Client: The target is the energy transducer TonB from Sphingobacterium: MINNLQLPTSKQIGKKEALGKYTFTVELDGSLSDIKVKDSIGYDIDAQIVKTLQFVKNWSVAEVNGVPTRIAYSLPIRIRFPEK

The starting nanobody, numbered sequentially, is: QVQLVESGGGLAKPGGSLRLSCVATGTILSIWNVGWYRQAPGKDRELVAEILSDGRTNYADSVKGRFTISRDDAKNAVYLQMSDLKSEDTAVYYCNILLLLPGGVRAELEGYWGQGTRVTVSS

Modelled complex:
Amino acid sequence: MINNLQLPTSKQIGKKEALGKYTFTVELDGSLSDIKVKDSIGYDIDAQIVKTLQFVKNWSVAEVNGVPTRIAYSLPIRIRFPEK
Amino acid sequence: QVQLVESGGGLAKPGGSLRLSCVATGTILSIWNVGWYRQAPGKDRELVAEILSDGRTNYADSVKGRFTISRDDAKNAVYLQMSDLKSEDTAVYYCNILLLLPGGVRAELEGYWGQGTRVTVSS
């Protein structure tokens, strides 16, 4: 199924923007895994953000005592609703 | 940890030019869509130029024909060449990574805004 994202206008919902939060693990190869929605934006946006994050590569890999280590992150992402 | 550092701002006369730089650590900018934003005192931050990972560029009408965004993969940098500067271009300029969602929706990585670089255009 191909998802077409349609957002409500800022007038329809009474706000200009929304902030979502998404968690994931940075793998040792710099890819992201276990991508989850922590705070949903709604409007079918969350699925598209998760899909976009699935293609992220070369994320900075954490080190603990000089050893590359898998670590979980929480990433806030902001969108702006169209005026029309 | 991703960090974006803006530089190249300063004082310019009307009609002058400046080149802003956005340098990243912790990621490779060429895999991302990158935008230049500006925020004038008392105004919302606005997107003025963007360069997509595939190389396409887009500009706000207010800067079209005067600003050029470009990328240098070897330096892991994105630039904003500003020409024919006007007083209304006075603002703090920021770069950020943006996600392009279906329907033309732009999403921004909220935690990665840098300190920005100040541009002042005055006679």

Consultant: Every structure and change in binding here is a prediction, not a measurement.

Client: What does L99I/L101W do in the nanobody's CDR3?

Consultant: Predicted affinity falls. In the starting design, L99 rests against the target's helical T52, and L101 against its L5 and I49. The candidate's own contacts are uncertain. Isoleucine's early branch or tryptophan's bulk may suit this surface poorly.

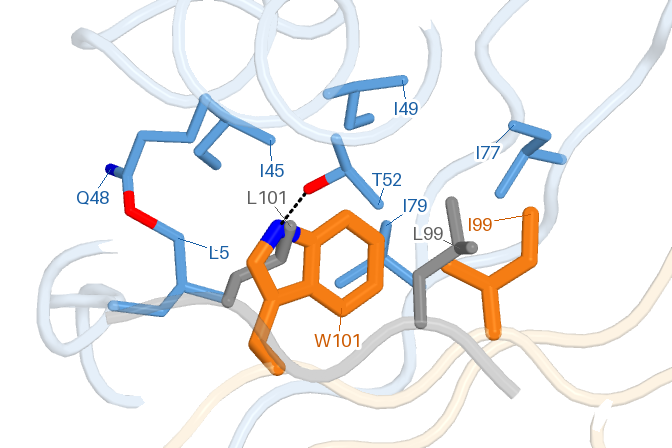
L99I/L101W near target L5, I49 and T52, with old side chains gray, new ones orange and target residues blue. Only one of the repeated predictions is pictured each time, with dashes for its possible hydrogen bonds; the discussion ignores those that don't recur across predictions.

Client: How about G111A, later in CDR3?

Consultant: Predicted affinity stays about level. Glycine only grazes target P76, whereas alanine's methyl group packs against it. Binder L99 meanwhile loses its contact with T52, perhaps offsetting the gain. The starting design remains the template, the design each replacement is made on and compared with.

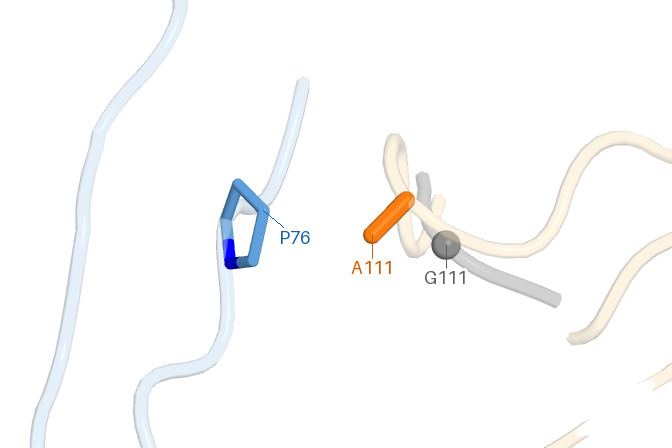
G111A beside target P76.

Client: And L101F/G103F, both in CDR3?

Consultant: The pair lowers predicted affinity. Template L101 meets target L5 and I49, while G103 just brushes L5. The candidate cannot be placed reliably; two added rings might crowd the loop, or it might need glycine's flexibility.

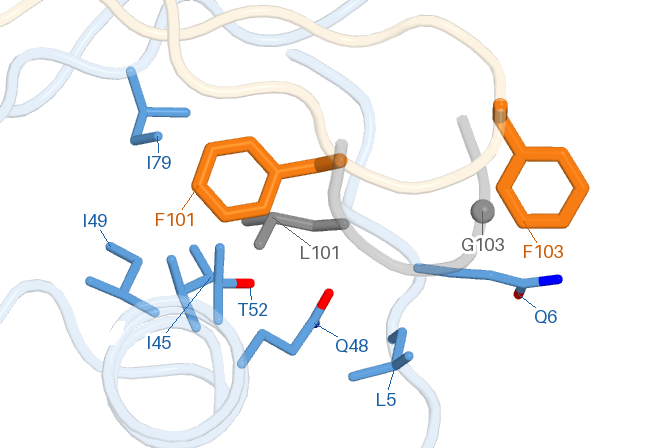
L101F/G103F near target L5, Q6 and I49.

Client: What about E108D in CDR3?

Consultant: Predicted affinity drops. E108 forms a backbone hydrogen bond with R78, on a target strand, and a salt bridge with R80. Aspartate keeps the charge but is shorter and less suited to strands, which could unsettle that pairing, though its position is unresolved.

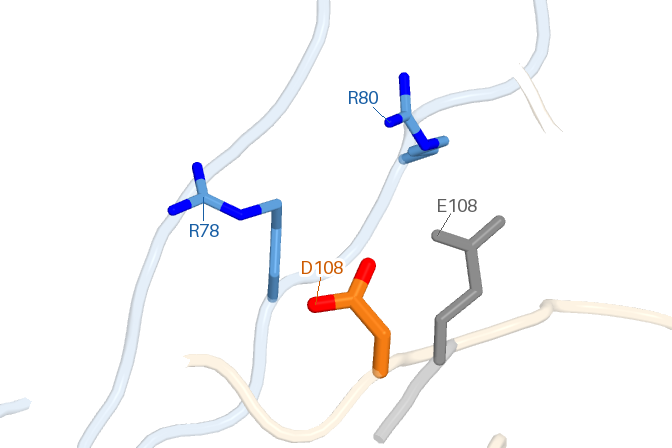
E108D with target R78 and R80.

Client: What happens with L101V alone?

Consultant: It reduces predicted affinity. Valine is still hydrophobic, but probably lacks leucine's reach toward target L5 and I49. With no dependable model of the candidate, that remains an inference.

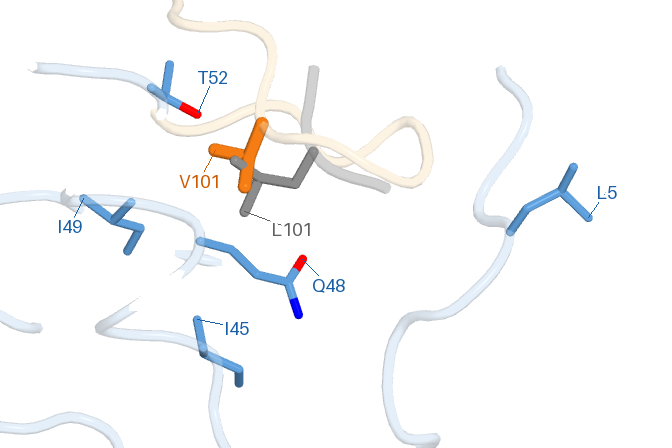
L101V near target L5, I49 and T52.

Client: How does I31Q/E110D fare, spanning CDR1 and CDR3?

Consultant: Predicted affinity rises, and this candidate becomes the template. Q31 lies against N58 in a target loop, as isoleucine did, and its amide may suit that polar neighbor better. D110 keeps glutamate's packing on target L19 and P76, backbone hydrogen bond to P76 and salt bridge to R78, but stops packing on R78. These contacts don't clearly explain the gain, and neither replacement can be credited alone.

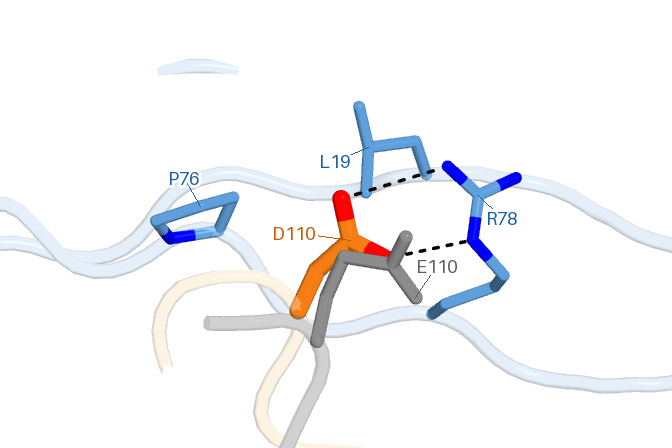
E110D with target L19, P76 and R78.

Client: What of L99F/A107D in CDR3?

Consultant: Predicted affinity falls sharply, and no trustworthy arrangement emerges. Template L99 sits on target T52, and A107 skims the strand at I77, R78 and I79. Phenylalanine may be too large, or aspartate may bring charge too near those isoleucines.

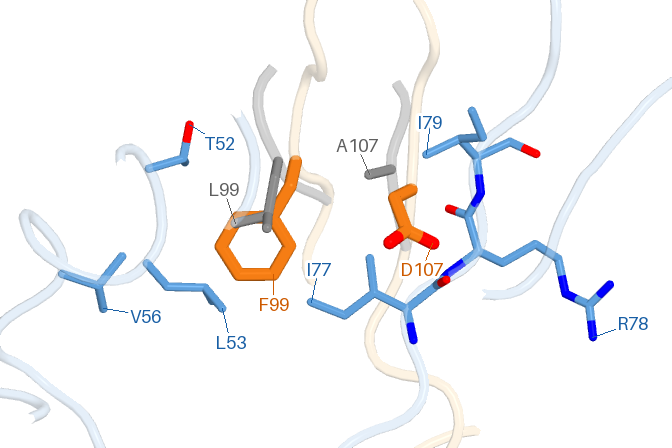
L99F/A107D, overlaid on the template's pose, near target T52 and I77 to I79.

Client: And L101Y/P102T?

Consultant: That brings a fall in predicted affinity. In this template, L101 nestles against I45, I49 and T52 on the target's helix, while P102 lightly touches L5 and Q48. The new contacts are unclear, but tyrosine adds bulk and polarity, and losing proline could loosen the loop.

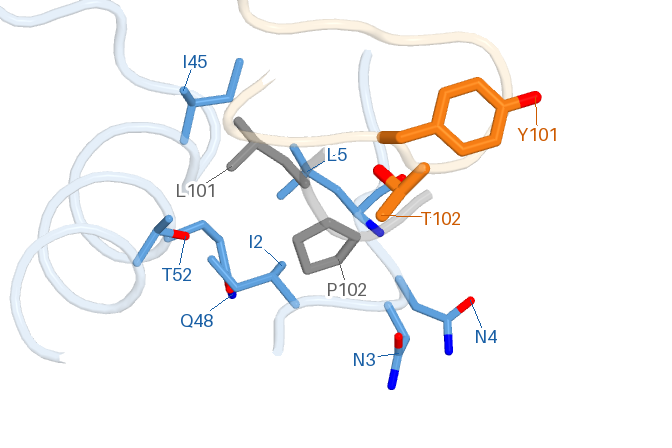
L101Y/P102T near target L5, I45, Q48 and T52.

Client: What does G26Y/T27S do in CDR1?

Consultant: There is little change in predicted affinity, so the template stays. Y26 trades glycine's backbone hydrogen bond to target S60 for packing against it. S27 loses threonine's faint contacts with N58 and S60, while binder Y112 gains packing on target W59. The exchanges may roughly cancel.

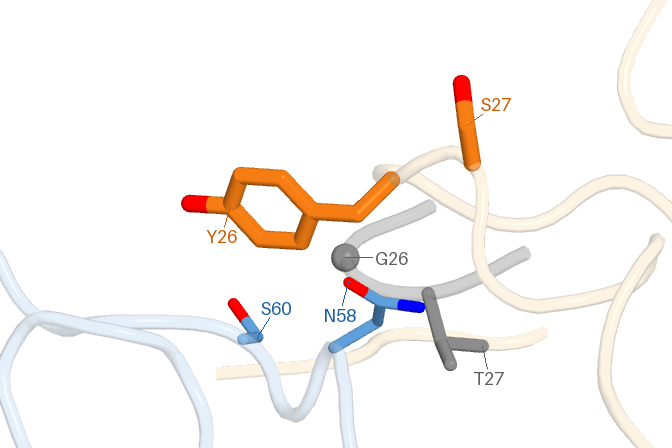
G26Y/T27S beside target N58 and S60.

Client: How about L101S/E108T?

Consultant: Predicted affinity drops steeply, leaving the binding geometry in doubt. Small, polar serine probably cannot cover target I45, I49 and T52 as leucine does. Threonine also removes the charge that pairs with target R80, though its share of the loss is unknown.

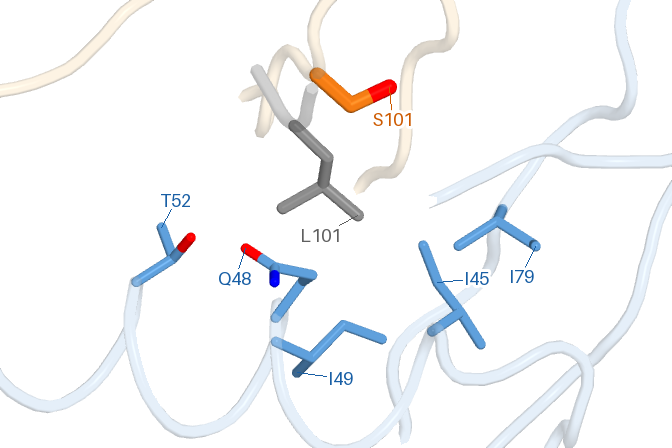
L101S, overlaid on the template's pose, near target I45, I49 and T52.

Client: And W32Q in CDR1 together with L99T?

Consultant: The fall in predicted affinity is large. Template W32 lies against target V56, N58 and W59, and L99 against T52. Both replacements are smaller and more polar, so they may leave this stretch poorly covered, but the candidate's placement is too uncertain to tell.

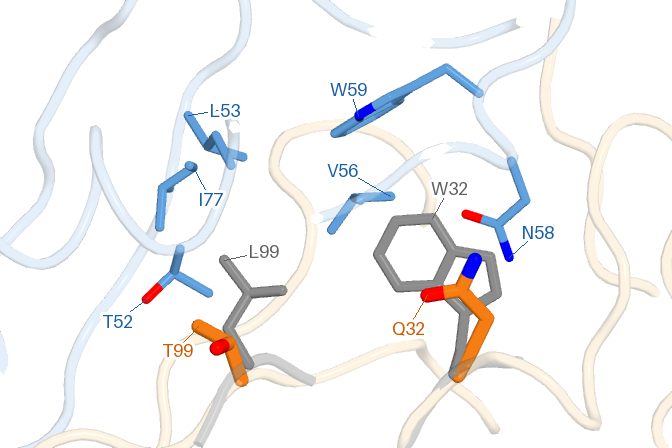
W32Q/L99T, overlaid on the template's pose, near target T52, V56, N58 and W59.

Client: What about D110T/G111M?

Consultant: Predicted affinity declines. D110 bonds to the backbone of target P76 and pairs with R78, while G111 barely reaches P76. Threonine cannot form that salt bridge, and methionine may crowd the strand. Neither explanation has a reliable structure behind it.

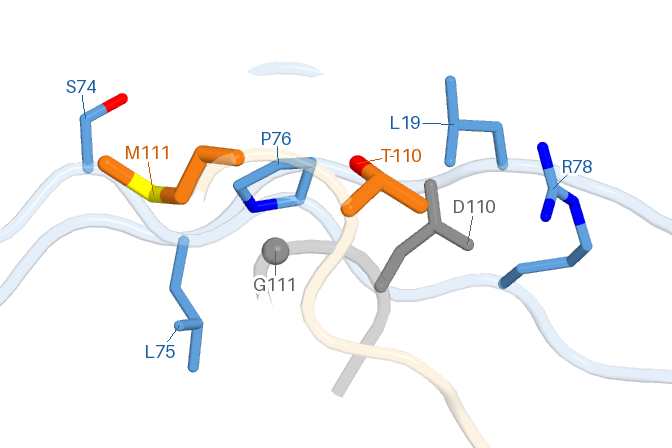
D110T/G111M near target L19, P76 and R78.

Client: What does Y112P do, at the end of CDR3?

Consultant: It lowers predicted affinity. Template Y112 makes only slight contact with target W59 and L75, so lost packing seems an incomplete explanation. Proline may distort the backbone beside the strand pairing, although the resulting shape is undetermined.

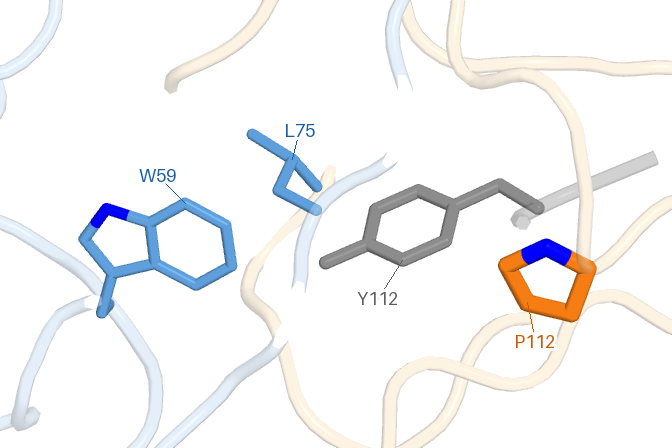
Y112P near target W59 and L75.

Client: And E108D on the present template?

Consultant: Predicted affinity falls again, with no settled binding mode. E108 still bonds to the backbone of target R78 and pairs with R80, and keeping its negative charge is evidently not enough.

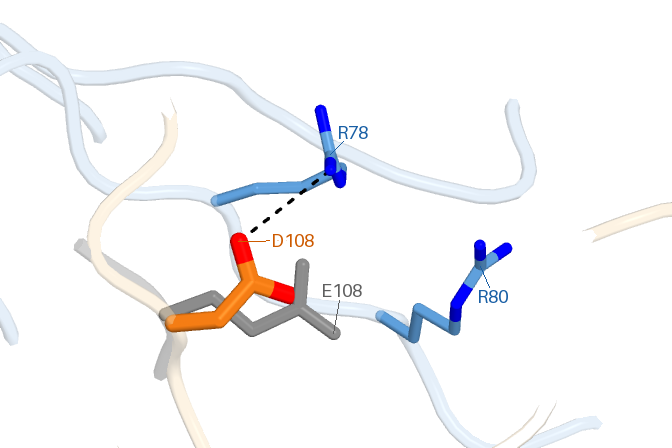
E108D beside target R78 and R80.

Client: How does R106K/D110Y fare in CDR3?

Consultant: Predicted affinity goes down. R106 only skirts target R78, I79 and R80, and lysine preserves its charge. Tyrosine is the more drastic replacement, putting an uncharged ring where D110 pairs with R78. It is the likelier cause, but is not isolated, and the new contacts are unknown.

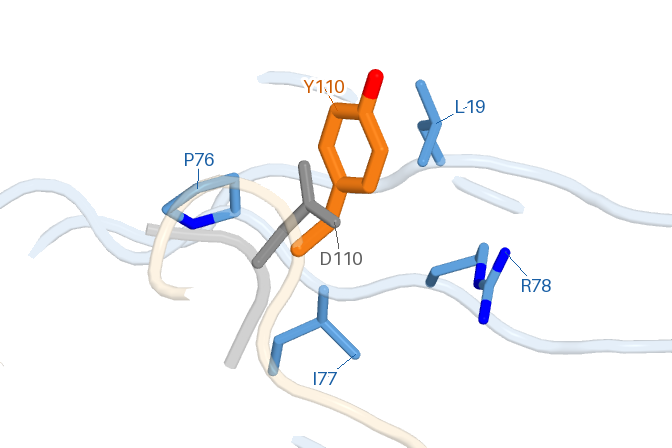
D110Y near target L19, P76 and R78.

Client: What about W32R alone?

Consultant: Predicted affinity rises substantially, making this the template. Tryptophan packed against target V56, N58 and W59. Arginine keeps the V56 contact and hydrogen-bonds to the backbone of K57 and N58, while binder L99 gains packing on target L53. This loop seems to favor a long side chain that donates hydrogen bonds to its carbonyls. Glutamine, seen only alongside L99T, may be too short.

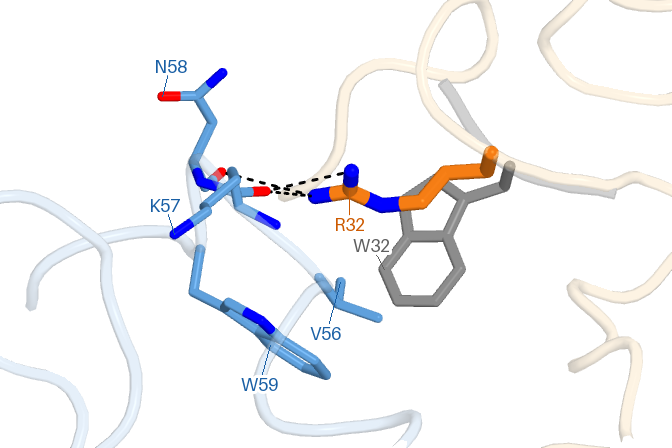
W32R with target V56, K57, N58 and W59.

Client: And G26H/E108V?

Consultant: Predicted affinity rises, and both replacements are kept. H26 packs against target S60, which glycine hardly touched in the template. V108 gives up the R80 salt bridge but keeps the backbone hydrogen bond to R78 and now packs on that residue. Valine favors strands, unlike aspartate, which may matter more here than charge. The separate contributions are unknown.

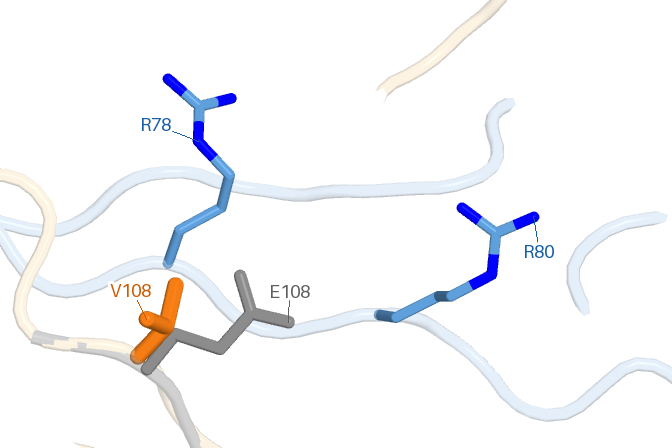
E108V with target R78 and R80.

Client: Which design is best overall?

Consultant: The one carrying G26H/I31Q/W32R/E108V/E110D, with a confidently modelled interface and predicted affinity far above the start: QVQLVESGGGLAKPGGSLRLSCVATHTILSQRNVGWYRQAPGKDRELVAEILSDGRTNYADSVKGRFTISRDDAKNAVYLQMSDLKSEDTAVYYCNILLLLPGGVRAVLDGYWGQGTRVTVSS

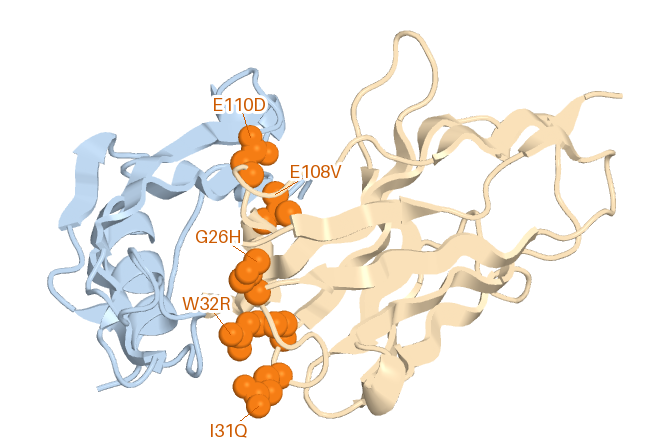
The final complex, with the target pale blue, the binder pale orange and side chains that differ from the start as orange spheres.

Client: What does this target want from a binder?

Consultant: The predictions favor a CDR3 that runs along the target's strand, with binder V108 bonding to the backbone of R78, and D110 and G111 to that of P76. Position 110 suits an acid facing R78, while 108 can do without one. Binder L109 covers target L75 and I77, and framework D44 pairs with target K16.

Against the helix, they favor leucines: binder L99 on T52 and L53, and L101 on I45, I49 and T52. Every candidate changing either loses predicted affinity, though only L101V is isolated.

At the target's V56 to S60 loop, they favor hydrogen-bonding side chains, above all binder R32. Q31 also bonds to N58 in the final model, and H26 rests on S60.

They disfavor aspartate at binder position 108 and proline at 112 and, less certainly, resizing the two leucines or removing the acid at 110.